Biochemist: How does a binder cover a greasy helical patch while accommodating the charged and polar groups around it? That is the problem at this site on a LuxR family transcriptional regulator from Klebsiella.

The target is: MPDLNDGDLTEERNISVVLINRYPLESIAIKTLLENKGVSVTGEAINGMDALRIVDQLQPNTIIVDVDLPDIDGIGLVETLRKRLYKGSIIVTSNKYEYFYSRCTASAGGNGFCE

The starting minibinder, of 74 residues, is: PLQIRIKAKYNDEENTVRVTHTDNEGDTYTFIVDLEDRKAYIEEDGKLTEADVELSKEDIDDLLERAEFDAKLQ

Here is the predicted structure of the unmutated complex.
Amino acid sequence: MPDLNDGDLTEERNISVVLINRYPLESIAIKTLLENKGVSVTGEAINGMDALRIVDQLQPNTIIVDVDLPDIDGIGLVETLRKRLYKGSIIVTSNKYEYFYSRCTASAGGNGFCE
Amino acid sequence: PLQIRIKAKYNDEENTVRVTHTDNEGDTYTFIVDLEDRKAYIEEDGKLTEADVELSKEDIDDLLERAEFDAKLQ
């Protein structure tokens, strides 16, 4: 049982996460890291078209979307979901973004992003 | 906020790539990828268990490019 504060809102909603990522090792790693913290991944998609179907079918309260998808930009997927009135939480991840920015940060001497 | 850092390191003696995912709490998840067989193994406490995953040639190429980039950063 989680050790949440007893004075706050108690959420009894099923936490449901749909993970949208084209890279199979990243999908496994993210899913495992989340499940070790008690968060269940209830659906997965490897592209934006399947993501739209799965989000509609499962109605998750959270999605995790990689920006690098094979058919559409992950940011574009987020915009489409919001236009379709998806109200859940959206977390954006970037494998290439972190890889690219880590290189630029090393050149600049810190952790951050390069323009 | 969720943040995953990825590091890849090529081992030319074994023809493998070690791929480590680290979250913002310091928790890690590591694969050893056999490049010839295109198989991934989960590494926990020095032990390997084959991951149930299919890796395409494109997946392998992406891993090698990342390992090459990371090696240049040292």

Structural biologist: Every structure and binding effect we discuss is computed, not measured. Each step mutates the binder and is compared with the parent, the best design so far.

Biochemist: Take Leu2Val, Asp23Lys, Asp62Glu and Glu65Ala. Leu2 rests on target Ile64 and Ile91, Asp23 pairs with target Lys37, Asp62 grazes target Tyr23, and Glu65 has no steady partner. Is the variant better, worse or the same?

Structural biologist: Far worse, by prediction, and it cannot be placed confidently on the target. Repulsion between the new lysine and target Lys37 is plausible, though four mutations came together.

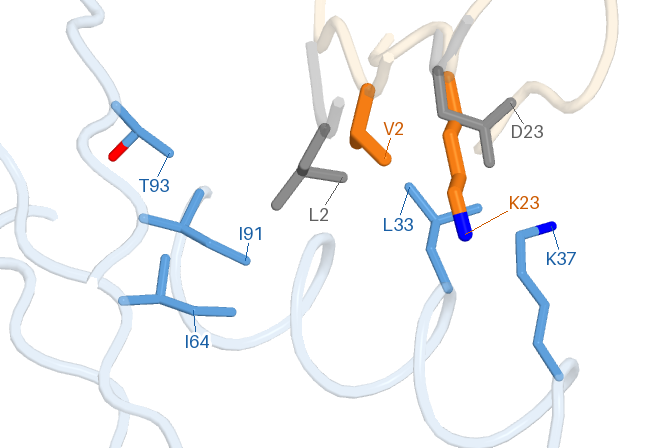
Leu2Val and Asp23Lys are overlaid on the parent's pose near target Lys37, Ile64 and Ile91, with old side chains gray, new ones orange and target residues blue. Each close-up shows one of several predicted models, with close polar atoms joined by dashes; the text goes by what most predictions agree on, which may be fewer bonds.

Biochemist: Rate Leu2Tyr, Ala40Tyr and Leu73Lys. Leu2 has those isoleucine contacts, Ala40 brushes target Leu25, and Leu73 holds nothing steadily.

Structural biologist: They hurt predicted binding. The binder shifts, setting Tyr2 against target Lys37 and Tyr40 against Leu25. The added bulk may displace its sheet, which gains some packing but loses other contacts.

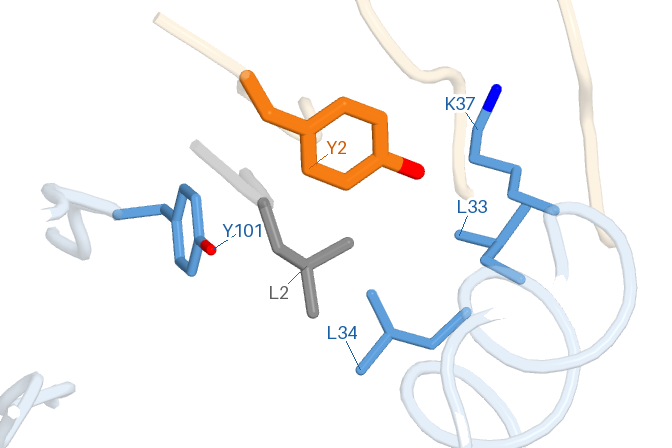
Leu2Tyr appears near target Leu34 and Lys37, with the parent overlaid on the new pose.

Biochemist: Would Pro1Ser, Gln3Ser and His21Phe compromise the hold? Only His21, on the second strand, has steady contacts, with target Glu26 and Ala29.

Structural biologist: Unlikely; the modelled hold tightens, and this becomes the parent. Phe21 keeps both contacts and adds target Leu25, while Ser3 meets target Arg103. A nonpolar ring probably suits that leucine, but its contribution isn't isolated.

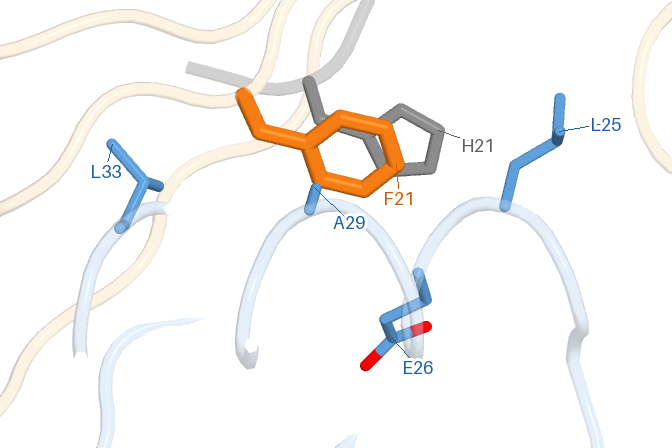
His21Phe is shown with target Leu25, Glu26 and Ala29.

Biochemist: Should I expect Ser3Tyr, Phe31Ile and Leu73His to change binding? Ser3 meets target Arg103, Phe31 covers target Leu25 and Ile28, and Leu73 skims target Glu98.

Structural biologist: Expect a large change for the worse. Tyr3 moves to target Phe100, Ile31 misses Ile28, and binder Phe21 and Val53 lose target Leu25. Removing the third strand's phenylalanine may loosen the whole hydrophobic cluster.

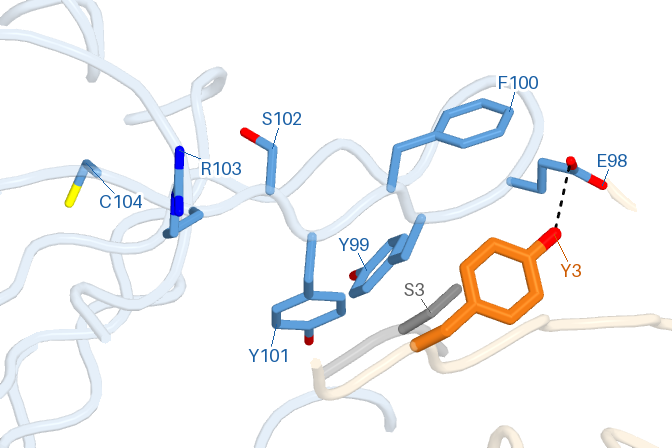
Ser3Tyr is shown with target Phe100 and Arg103.

Biochemist: How does Arg5Tyr with Asp23Gln, Glu25Tyr and Phe69Ile compare? Both acids pair with target Lys37; Arg5 and Phe69 lean on target Tyr101 and Tyr99, respectively.

Structural biologist: It is predicted to be worse. The pose shifts, the new side chains make glancing contact at most, and even binder Asp27 loses Lys37. Lost charge pairing probably contributes.

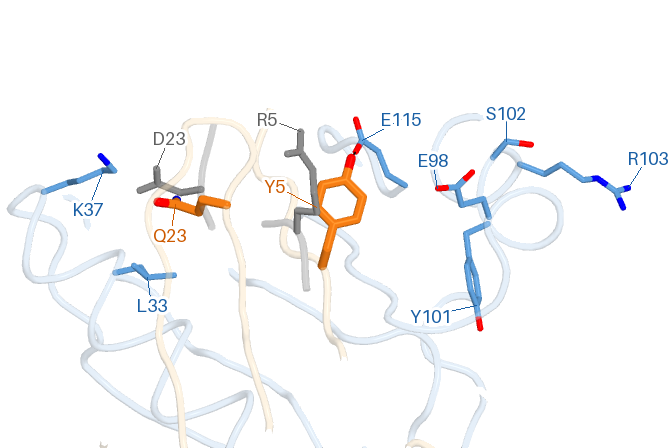
Arg5Tyr and Asp23Gln appear with target Lys37, Tyr101 and Glu115.

Biochemist: Do Ser1Met, Asp23Thr, Val53Ile and Phe69Val help, hurt or neither? Ser1 grazes target Thr105, Asp23 and Phe69 have the partners just mentioned, and loop residue Val53 nestles against target Pro24, Leu25 and Ile28.

Structural biologist: They hurt badly in the prediction. In a shifted pose, Ile53 misses Pro24, Thr23 makes no salt bridge, and Met1 and Val69 lack steady partners. Poorer fit may compound the missing charge.

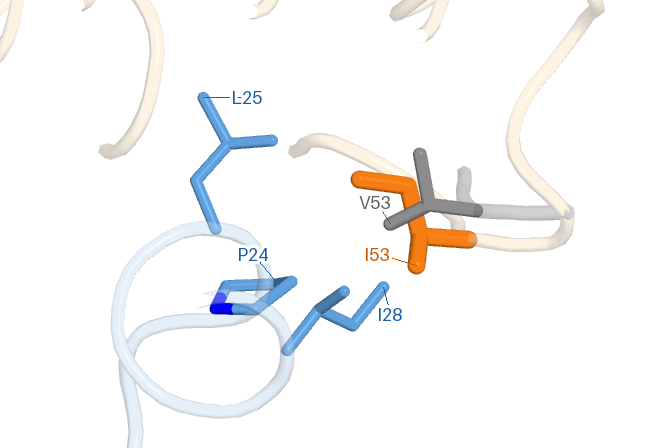
Val53Ile is shown with target Pro24, Leu25 and Ile28.

Biochemist: Would Leu2Phe, Glu25Asp, Glu58Asp and Asp62His weaken the grip? Leu2 now touches target Leu34 and Ile91, Glu25 pairs with Lys37, Asp62 brushes Tyr23, and Glu58 has no steady partner.

Structural biologist: Unlikely; the computed grip improves, and all four carry forward. The binder resettles with Phe2 on target Ile30 and Leu34, and Asp25 keeps the salt bridge. From the binder's helix, His62 lies against target Tyr23 and hydrogen-bonds to Glu26 and Asn95. Either new ring could explain the gain.

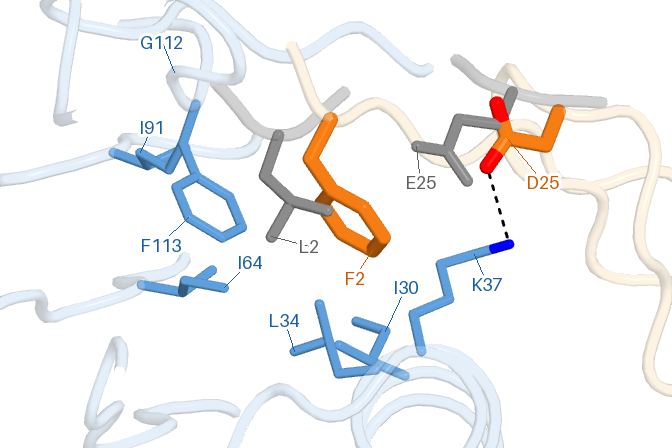
Leu2Phe and Glu25Asp appear with target Ile30, Leu34 and Lys37.

Biochemist: Will Phe2Gly, Asp23Met and Phe69Met leave binding intact? Phe2 covers that hydrophobic pair, Asp23 bridges to target Lys37, and Phe69 now lies on target Tyr97 and Glu98.

Structural biologist: No, predicted binding falls sharply. Gly2 offers only a backbone hydrogen bond to target Ser102, Met23 touches target Leu33 and Lys37 without a charge, and Met69 keeps just Tyr97. These seem poor replacements for ring packing and an ion pair.

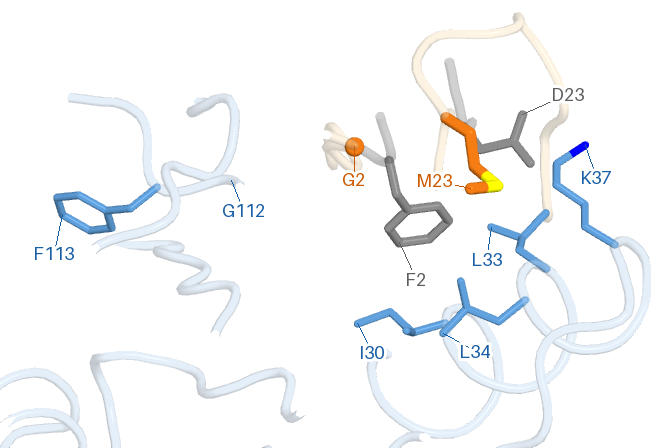
Phe2Gly and Asp23Met appear with target Ile30, Leu33, Leu34 and Lys37.

Biochemist: Consider Ser1Met, Phe2Leu, Leu48Val and Phe69Lys. Only the phenylalanines have steady contacts, those same ones. Better, worse or the same?

Structural biologist: Worse, as modelled. Leu2 keeps target Leu34 but misses Ile30, Lys69 retains only Tyr97, and binder Phe21 loses target Leu25. Leucine may be too small to span the pair.

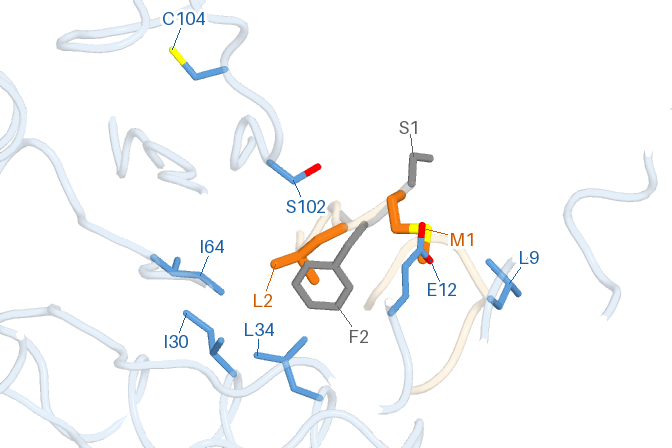
Phe2Leu and Ser1Met appear with target Leu9, Ile30 and Leu34.

Biochemist: How would you rate Ile6Thr, Thr28Ser and Tyr29Val? Ile6 grazes target Glu26, Thr28 grazes target Leu33, and Tyr29 spreads across target Ile28, Ala29, Thr32 and Leu33.

Structural biologist: They help predicted binding, giving a new parent. On the first strand, Thr6 hydrogen-bonds to target Asn95. Ser28 still grazes Leu33, Val29 gives up only Ile28, and binder Asp23 and Ala40 settle onto target Leu33 and Leu25. The new hydroxyl, a closer seating of the sheet, or both may be responsible.

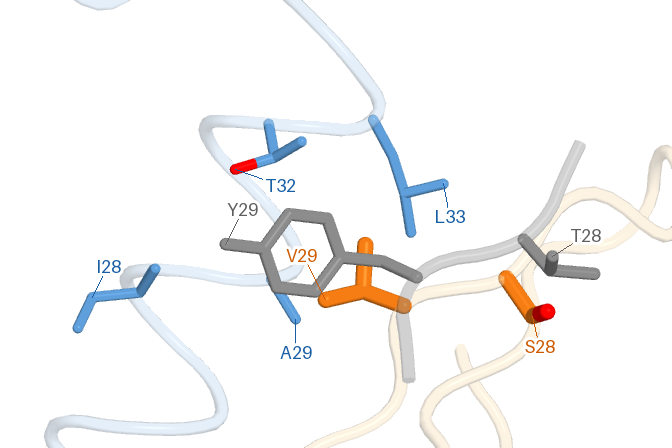
Tyr29Val and Thr28Ser appear with target Ile28, Ala29, Thr32 and Leu33.

Biochemist: Would Phe2Gln, Ile4Ser and Arg5Lys compromise the hold? Phe2 and Ile4 share target Ile30, Phe2 also covers Leu34, and Arg5 now has no steady partner.

Structural biologist: Yes, the computed hold weakens. The binder shifts, and none of the new residues keeps a lasting contact. Polar side chains presumably gain little by leaving water for that hydrocarbon surface.

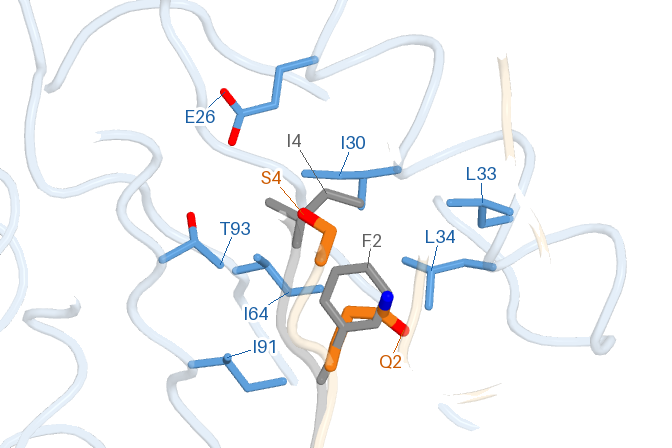
Phe2Gln and Ile4Ser appear with target Ile30 and Leu34.

Biochemist: Should Phe2Gln, Phe21Lys, Asp25Arg and Phe31Tyr change binding? The three rings cover the target's patch from Leu25 to Leu34, and Asp25 pairs with its Lys37.

Structural biologist: Yes, the prediction is far worse. In a shifted pose, Lys21 forms a salt bridge with target Glu26 and Tyr31 hydrogen-bonds to it, but Gln2 and Arg25 hardly engage. The new polar bonds probably cannot repay lost packing and a positive charge beside Lys37.

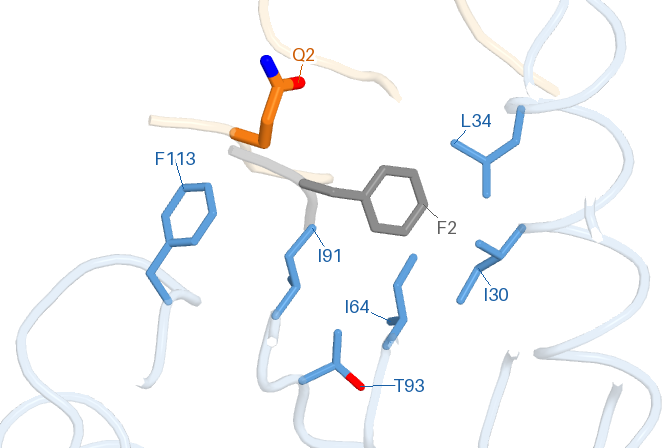
Phe2Gln is shown with target Ile30, Leu34 and Ile91.

Biochemist: Phe2Leu, Thr6Ile and Asp25Glu restore starting residues where the parent contacts target Ile30 and Leu34, Asn95, and Lys37, respectively. Is that better, worse or the same?

Structural biologist: Worse, by prediction. The pose moves, and although Glu25 keeps the salt bridge, Leu2 makes only faint contact and Ile6 loses the bond to Asn95. That suggests the ring, the hydroxyl or both matter.

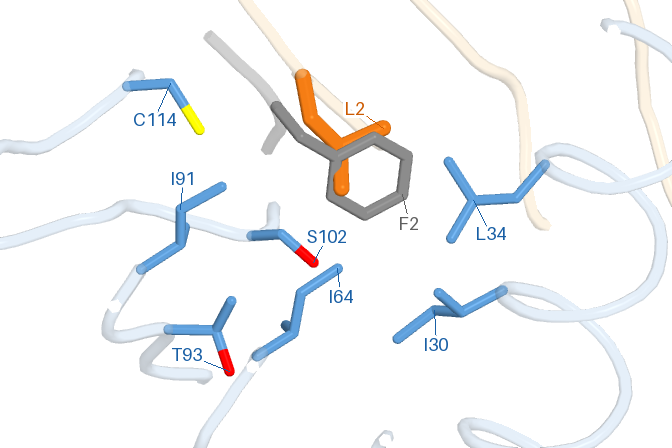
Phe2Leu is shown with target Ile30, Leu34 and Ile64.

Biochemist: Rate Arg5Ser, Asp23Thr and Val29Phe. Arg5 is unengaged, Asp23 meets target Leu33 and Lys37, and Val29 sits on target Ala29, Thr32 and Leu33.

Structural biologist: They hurt modelled binding. Phe29 adds target Ile28, but Thr23 loses the salt bridge, and binder Phe2 and Phe21 lose target Ile30 and Leu25. Both the missing charge and the extra bulk are suspects.

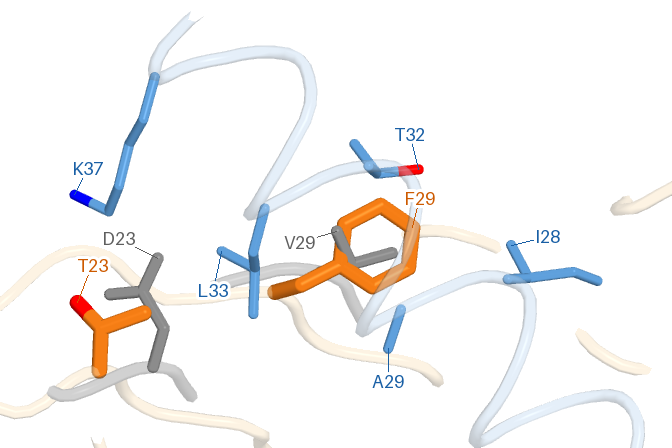
Val29Phe and Asp23Thr appear with target Ile28, Leu33 and Lys37.

Biochemist: Would Asp27Glu, Val29Tyr and Arg66Lys loosen the hold? Asp27 pairs with target Lys37, Val29 sits as before, and Arg66 hydrogen-bonds to the backbone of target Asn95.

Structural biologist: Unlikely; the predicted hold is about the same, so the parent stays. Glu27 loses its salt bridge, Tyr29 adds target Ile28, and Lys66 keeps the backbone bond. Gains elsewhere, including binder Asp58 pairing with target Arg22, may offset the loss.

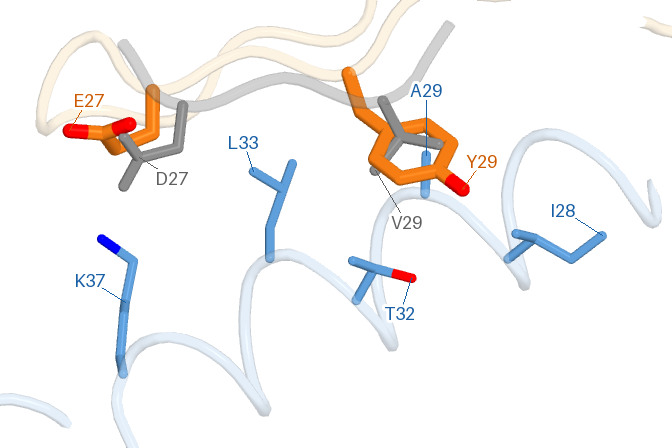
Val29Tyr and Asp27Glu appear with target Ile28, Leu33 and Lys37.

Biochemist: Should I expect Phe2Tyr, Thr6Ser, Phe31Leu and Asp59Pro to leave binding intact? On the target, Phe2 covers Ile30 and Leu34, Thr6 bonds to Asn95, Phe31 covers Leu25 and Ile28, and Asp59 meets Pro24.

Structural biologist: Expect it to become much worse. The binder shifts: Tyr2 finds other partners but leaves Ile30, Ser6 loses the hydrogen bond, and Leu31 misses Ile28. Pro59 only skims target Tyr23 and might distort the binder's helix.

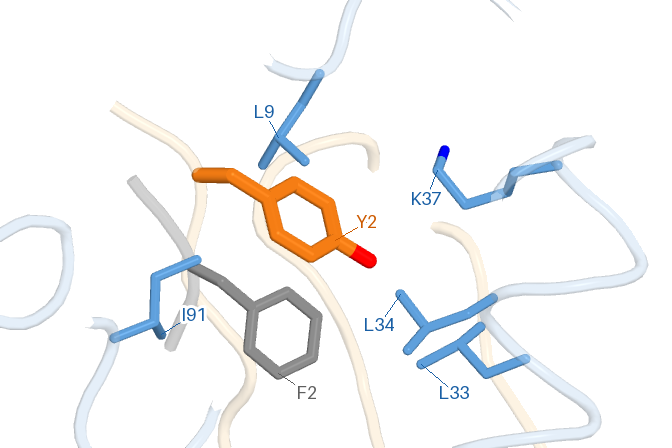
Phe2Tyr appears near target Leu9, Leu34, Lys37 and Ile91, with the parent overlaid on the new pose.

Biochemist: Which design is best overall?

Structural biologist: The one combining the third, seventh and tenth steps. It is predicted to bind far better than the start, with a confidently modelled interface.

Its sequence is: SFSIRTKAKYNDEENTVRVTFTDNDGDSVTFIVDLEDRKAYIEEDGKLTEADVELSKDDIDHLLERAEFDAKLQ

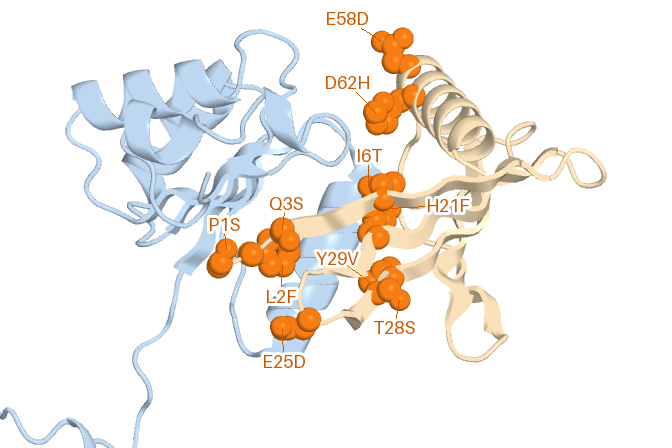
The final complex shows the target in pale blue and the binder in pale orange, with side chains that differ from the start as orange spheres.

Biochemist: What does this target want from a binder?

Structural biologist: The predictions favor nonpolar cover for its helical patch: binder Phe2 and Ile4 at target Ile30, binder Phe21, Phe31, Ala40, Val53, Leu55 and Leu63 around target Leu25, and binder Val29 at target Leu33, where tyrosine also seems tolerated. At the rim, they favor binder aspartates 23, 25 and 27 around target Lys37, His62 against target Tyr23, and hydrogen bonds from Thr6 and Arg66 to target Asn95.

They disfavor smaller or more polar replacements for the phenylalanines at binder positions 2, 21 and 31, removing the acid at 23, and placing positive charge beside target Lys37. Because the mutations always came in groups, each single-residue preference remains an inference.